Nanobody substitutions against a DUF7344 domain protein

The target is a DUF7344 domain-containing protein from the archaeal order Halobacteriales, and the sequence used here may be just one domain of it. The site is a largely acidic surface where the end of a helix and the following loop lie beside short strands. All structures and binding changes described here come from computation, and none has been checked by experiment.

Target sequence: MERPPASATMDLSLEDALDCLSNKRRRHTIDIVDASDEPLSLSAVAERVAARQYDVDRDAVTGKQRKAVYTGLYQAHMGKLTAVDAVAFDERAKVLEPAENTAGLAHTLRWLRTQFSGGQRERPRP

Starting nanobody: QVQLVESGGGSVQAGGSLRLSCAASGSDKKTLKMGWYRQAPGKQRELVAAISSYGYAKYADFVKGRFTISRDNAKNTVYLQMNSLKPEDTAVYYCKAYIYYYSSGSSFDEYWGQGTQVTVSS

Predicted complex (target, then binder):
Amino acid sequence: MERPPASATMDLSLEDALDCLSNKRRRHTIDIVDASDEPLSLSAVAERVAARQYDVDRDAVTGKQRKAVYTGLYQAHMGKLTAVDAVAFDERAKVLEPAENTAGLAHTLRWLRTQFSGGQRERPRP
Amino acid sequence: QVQLVESGGGSVQAGGSLRLSCAASGSDKKTLKMGWYRQAPGKQRELVAAISSYGYAKYADFVKGRFTISRDNAKNTVYLQMNSLKPEDTAVYYCKAYIYYYSSGSSFDEYWGQGTQVTVSS
């Protein structure tokens, strides 16, 4: 499935975008949600973020790692992500979906990573 | 249980327009991502457009701005406005929805409609 290019200007200040993108777990969350063809539970996102943060296969993510990422996403990051429409989060179902700025932020991230030598290690694939 | 009820299909001349609708019946649920897929004879079913519960839309490349997906969350209904139709758009169009039932305590599941025929003649 192909997505349209992220060509529209986001209704989001540069300061708010940079604040949102300043944290690795938030960046990974945006990439994961943007790439997914279906809604994602917070547990599924936490596992995938943990795999990327600890540079292991999803099967190798420990319960402790997953729980730490889950708790951090829920308590520290979901508010920031939803406030700038980087993702949509249903509190009752604990489900994430793309929101207005998901694609634009993901596109911005992919471009930004090409401008820095360290950015390549965050990329899940080219 | 849940039924996805499609309408709006039919026959039109090339360059014409159709508006497809799909309503998700049932209560005590949240309708998540909804979308439209199509299948032409001898081909695999392919995505046309999808829209999240929060209004984020994605389109297949072949749409090229000709179709617009939208939804009315109060009615659990998704729409596909199809303009500038081409003979290549001839297919059965299927509605798909991901639905979470609050009473189930389980994860969401996917549901499909029965399909509606769209035929575009030269």

Residues are numbered sequentially along each chain, without an antibody numbering scheme. On the target, the site takes in D34 at the helix end, the S36–S41 loop, the strands and turn from A88 to E97, and the loop starting at P98.

In the starting model, K30 of CDR1 forms a salt bridge with target D90, while L32 and K33 rest on target P39. CDR2 spans target A88 to A103, with S53 hydrogen-bonded to target E97. The CDR3 aromatics cover target E38, P39, R92, A93 and V95. Each step is compared with the working design, the best one up to that point.

The first step, Y56P/F108Y, is predicted to impair binding severely. Y56 in CDR2 had lain against target P98, A99 and A103, and F108 in CDR3 against target P39 and V95. The variant cannot be placed reliably on the target, so there are no new contacts to read, and neither substitution can be singled out. The starting design stays.

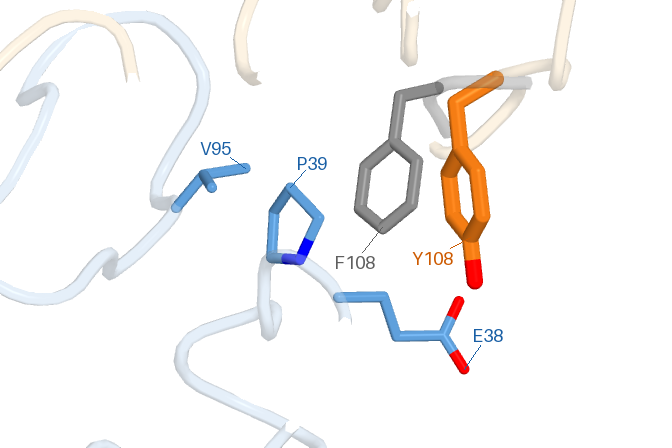
F108Y laid onto the earlier pose near target E38, P39 and V95, with the old side chain gray, the new one orange and target residues blue. Dashes in these pictures mark polar contacts in a single prediction; the text goes by what most predictions agree on, which may be fewer bonds.

With Y100P/F108Y, both in CDR3, predicted binding is stronger. Y100 had packed against target A93, whereas the proline only grazes D90 and A93. Y108 keeps the contacts with target P39 and V95 and adds a hydrogen bond to the P39 backbone. The pose shifts, bringing the binder's Y102 and S106 onto target A93, though S52 loses its bond to the target P98 backbone and E110 comes close to the like-charged target E38. Proline may restrict the loop to a useful shape, but the credit cannot be divided here. This becomes the working design.

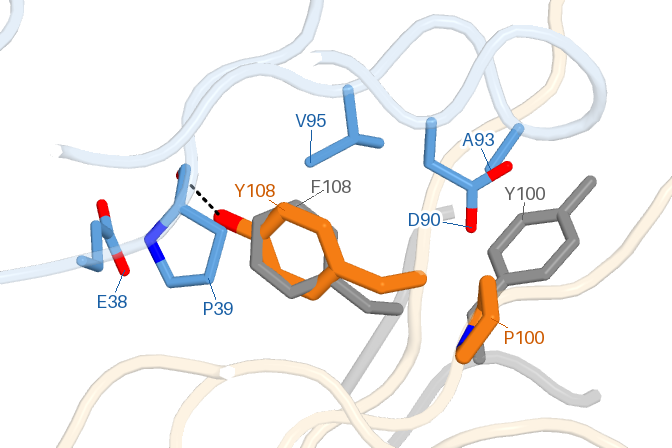
Y100P and F108Y with target E38, P39, D90, A93 and V95.

K29F, in CDR1, is predicted to bind far worse. K29 has no persistent contact with the target, and the phenylalanine variant yields no dependable pose, so contacts do not explain the loss. Lysine is retained.

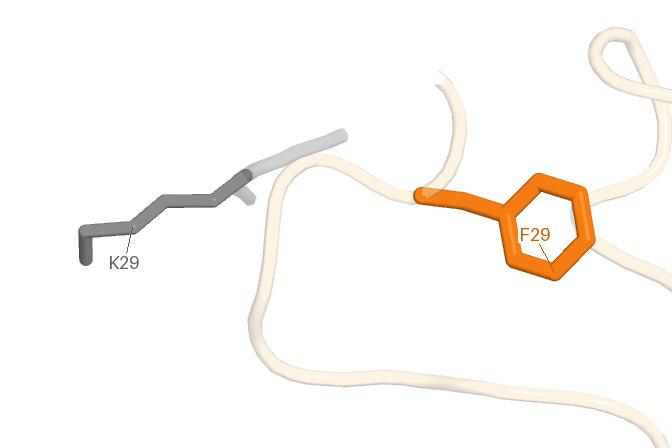
K29F laid onto the earlier pose, with no target residue near enough to draw.

Y108W leaves predicted binding essentially unchanged. Like tyrosine, tryptophan covers target P39 and V95 and hydrogen-bonds to the P39 backbone, and it also reaches target E38. There seems to be room for the larger ring but no reward for it, and Y108 stays.

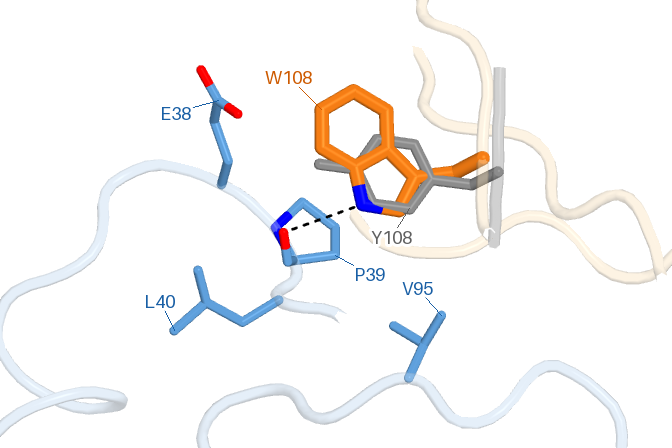
Y108W with target E38, P39, L40 and V95.

K33Y, in CDR1, is predicted to strengthen binding greatly. The lysine had packed on target D37 and P39 and hydrogen-bonded to the D37 backbone, without forming a salt bridge. Tyrosine bonds to the target S36 backbone instead, spreads across D37, E38, P39, E97 and P98, and preserves the main-chain bond to E97. Framework L47 now meets target D37, and Y98 of CDR3 gains a hydrogen bond to target E38. A broad ring with a polar tip probably suits a spot lined with prolines and exposed backbone better than a flexible charge does. Y33 is carried forward.

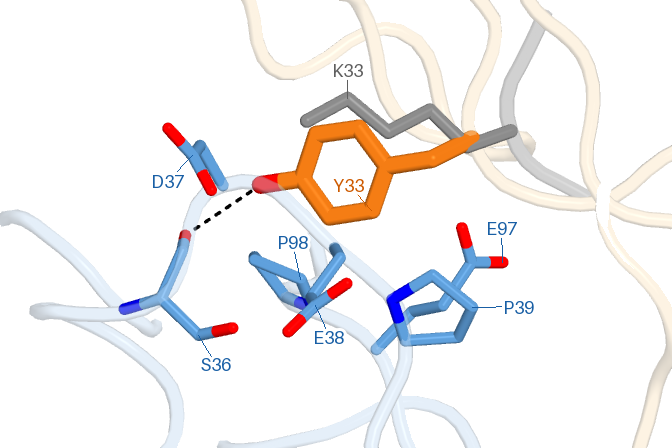
K33Y with target S36, D37, E38, P39, E97 and P98.

Predicted binding falls sharply with Y33N, and no credible complex emerges. Asparagine can form hydrogen bonds, but it is probably too short to reach the target S36 backbone or cover P39 and P98 as tyrosine does. The working design keeps Y33.

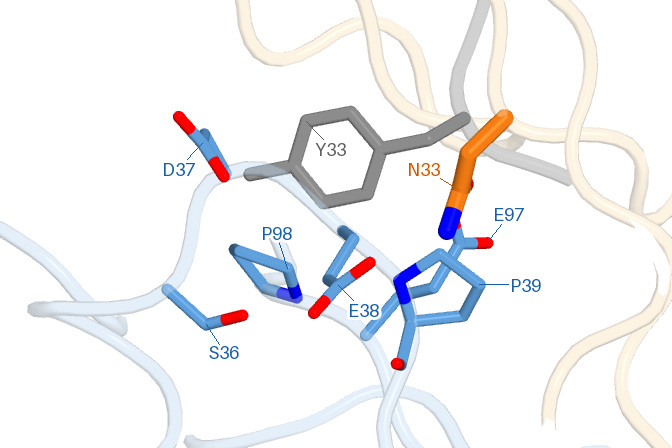
Y33N laid onto the earlier pose, beside target S36 to P39, E97 and P98.

Y101F, in CDR3, makes no appreciable difference to predicted binding. The tyrosine only brushes target A93, and phenylalanine makes no lasting contact, so the hydroxyl appears to matter little. The substitution is not taken up.

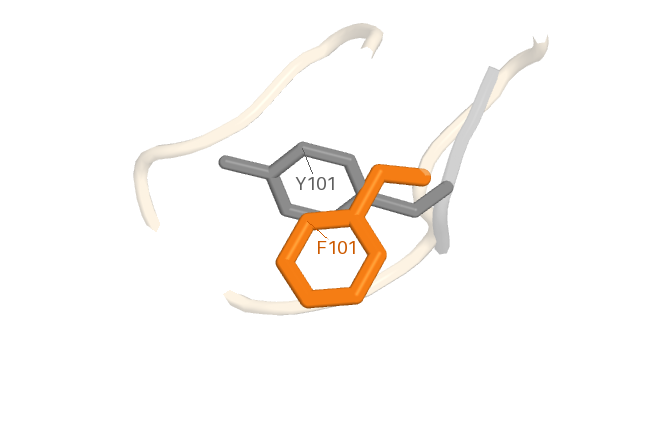
Y101F, with no target residue within drawing range.

Y56P, this time alone, is predicted to improve binding. Y56 had been hydrogen-bonded to target D34 and packed on P98 and A103, while the compact proline sits on target P98 and A99. The binder's K58 now forms a salt bridge with target D34 and packs on D37, and Y54 gains contact with target E97 as Y33 loses it. Removing the ring may give K58 access to the aspartate. P56 joins the working design, which now holds both substitutions from the first step. Their effect evidently depends on the background, which has since acquired P100 and Y33.

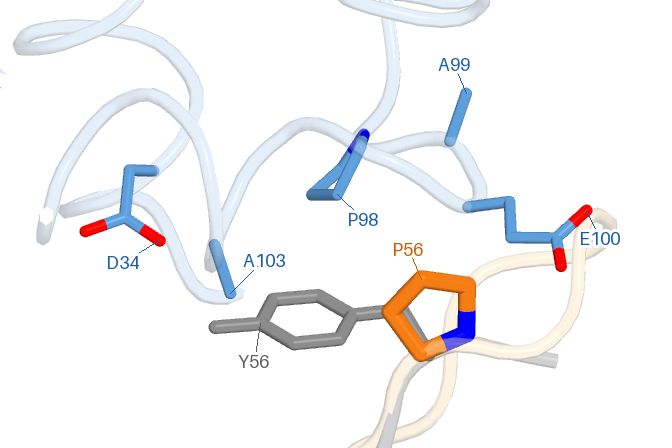
Y56P with target D34, P98, A99, E100 and A103.

After S52Y/Y54W in CDR2, predicted binding is much weaker. Y52 packs on target E97 and P98 but lacks the serine's hydrogen bond to the P98 backbone. W54 only skims target A88 and E97, where the tyrosine had packed. The binder's Y33 also loses its hold on target S36 and P98, and L47 leaves target D37. The combined bulk may pry the interface apart, although either substitution could be responsible. Neither is kept.

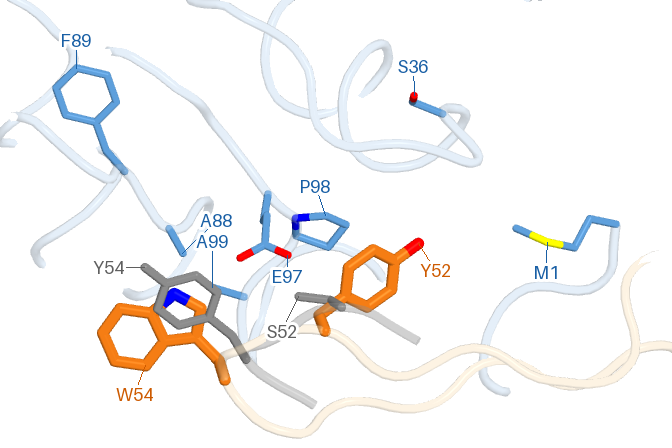
S52Y and Y54W with target residues including S36, A88, F89, E97 and P98.

For Y108F, predicted binding is about the same. Phenylalanine gives up the hydrogen bond to the target P39 backbone but packs on P39 and V95. That bond therefore seems dispensable, which hints that Y100P mattered more in the second step, though it is never tested alone. Y108 remains.

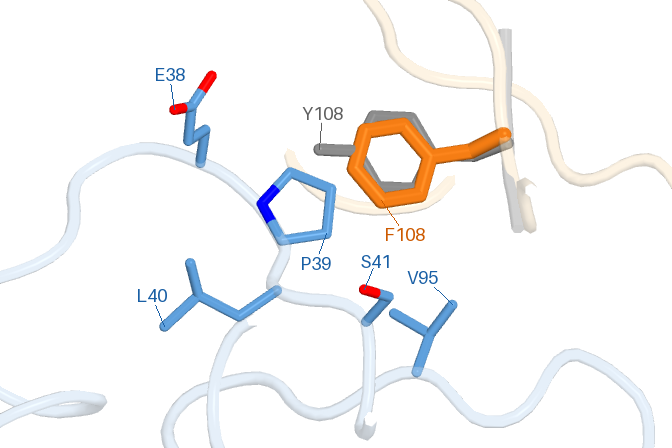
Y108F with target E38, P39, L40, S41 and V95.

Y108W, revisited in the present working design, again leaves predicted binding unchanged. The indole extends over target P39, L40, S41 and V95, this time without the backbone hydrogen bond. All three aromatics cover P39, which may be all this position needs, and tyrosine stays.

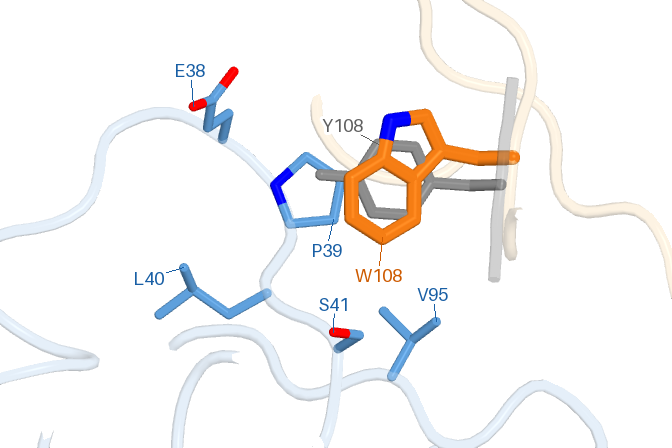
Y108W with target E38, P39, L40, S41 and V95.

P56R/Y102D is predicted to weaken binding substantially. R56 forms a salt bridge with target D34 and packs on P98 and A103 in place of P98 and A99. In CDR3, D102 forms a salt bridge with target R92 but loses the tyrosine's packing on A93. Meanwhile S52 loses its bond to the target P98 backbone, and Y54 moves from target A88 and E97 to A99. Exposed charge pairs often gain little because both partners must shed water, and here they apparently fail to offset the disturbed fit. The loss cannot be assigned to one substitution, and both are dropped.

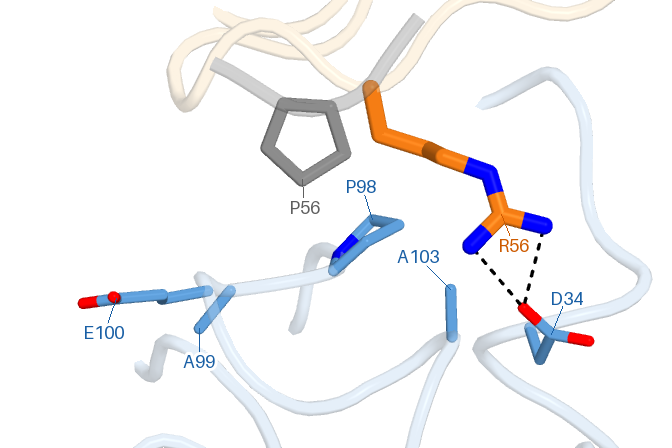
P56R with target D34, P98, A99, E100 and A103.

Y33N, now alongside P56, is once more predicted to bind far worse. The tyrosine's packing on target D37 to P39 and P98 gives way to a model with no trustworthy pose. The changes around CDR2 do not appear to make that ring expendable, so it stays.

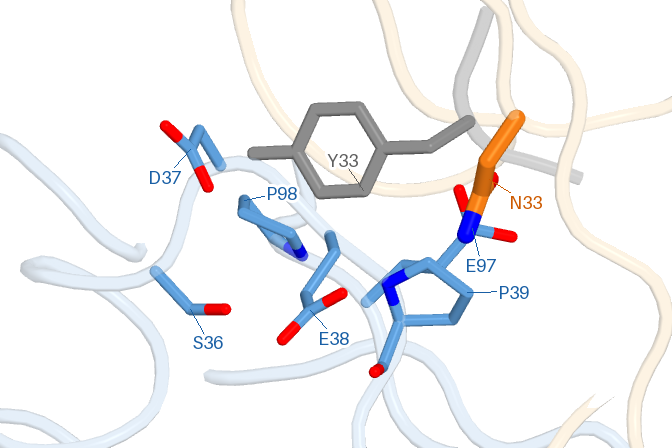
Y33N superposed on the earlier pose, with target S36 to P39, E97 and P98.

A50S, in CDR2, reduces predicted binding. Alanine and serine alike make only glancing contact with target D37. The difference shows at the binder's K58, which trades its salt bridge with target D34 and its packing on S36 and D37 for a hydrogen bond to the S36 backbone. Even a small addition here may unsettle K58, and alanine is retained.

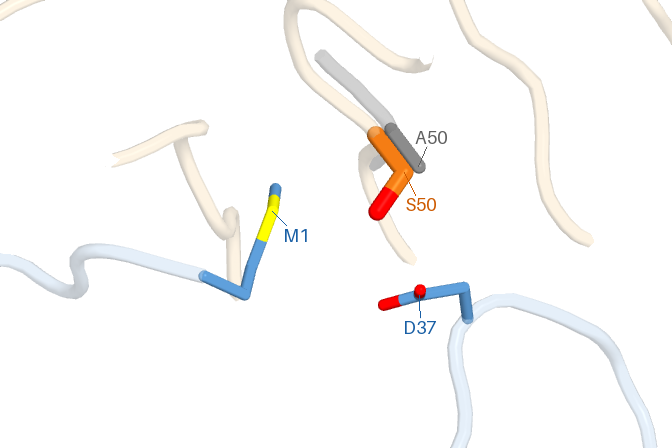
A50S with target M1 and D37.

Y33N/P56K is predicted to impair binding heavily. It removes both the tyrosine lying across the target's D37–P39 stretch and the proline on target P98 and A99, and the resulting pose is too uncertain to interpret. Y33N alone does as much, so little can be learned about K56. The working design is unaltered.

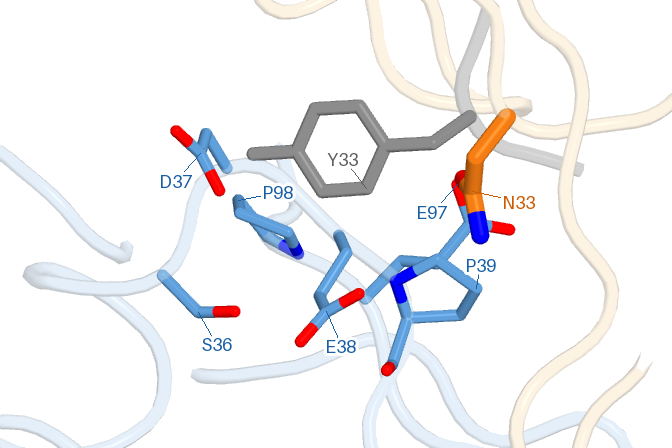
Y33N laid onto the earlier pose, among target S36 to P39, E97 and P98.

With A50Y, predicted binding is greatly reduced. The ring packs on target D37, which alanine scarcely reached, but the binder's L47 loses that contact, S52 comes off target P98, and K58 comes off target S36. Like charges also approach each other, binder K58 near target R3 and binder D61 near target E2. Taken with A50S, this suggests that a side chain larger than alanine disturbs its neighbors. A50 stays.

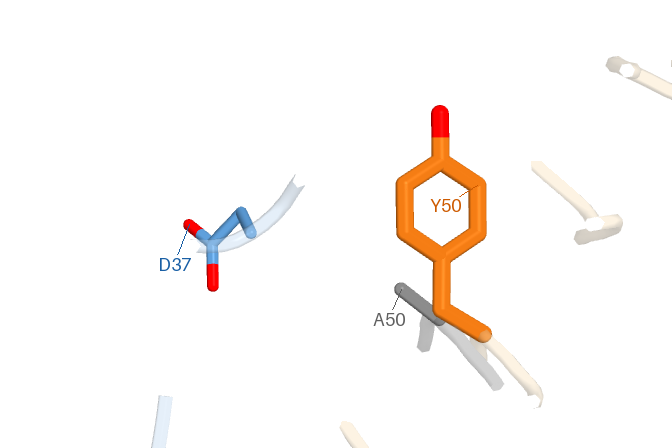
A50Y with target D37.

The best design overall is the one reached with Y56P. It carries K33Y/Y56P/Y100P/F108Y, has a confidently modelled interface, and is predicted to bind far better than the starting nanobody.

Final nanobody: QVQLVESGGGSVQAGGSLRLSCAASGSDKKTLYMGWYRQAPGKQRELVAAISSYGPAKYADFVKGRFTISRDNAKNTVYLQMNSLKPEDTAVYYCKAYIPYYSSGSSYDEYWGQGTQVTVSS

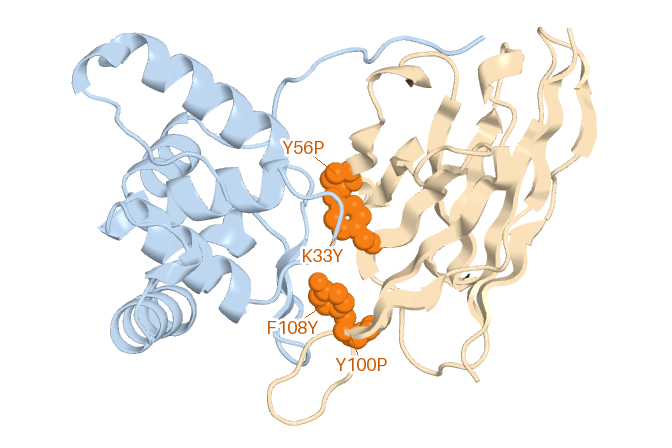
The final complex, with the target pale blue, the binder pale orange and the side chains that differ from the start as orange spheres.

Against this target, the predictions favor above all a tyrosine at binder position 33, covering target D37 to P39 and P98 and hydrogen-bonding to the S36 backbone. In that setting they favor proline at 56 and alanine at 50, with K58 paired to target D34. In CDR3 they favor proline at 100, tested only together with Y108, and accept phenylalanine, tyrosine or tryptophan at 108 over target P39. Position 101 takes tyrosine or phenylalanine equally. The modelled interface also rests on K30 with target D90, S53 with target E97 and Y98 with target E38, none of which was varied.

The predictions disfavor asparagine at 33, phenylalanine at 29, serine or tyrosine at 50, and enlarging 52 and 54 together. They also disfavor putting arginine at 56 together with aspartate at 102, despite the salt bridges gained. Acidic as the site is, the models reward a close fit to its prolines and backbone more than added charge.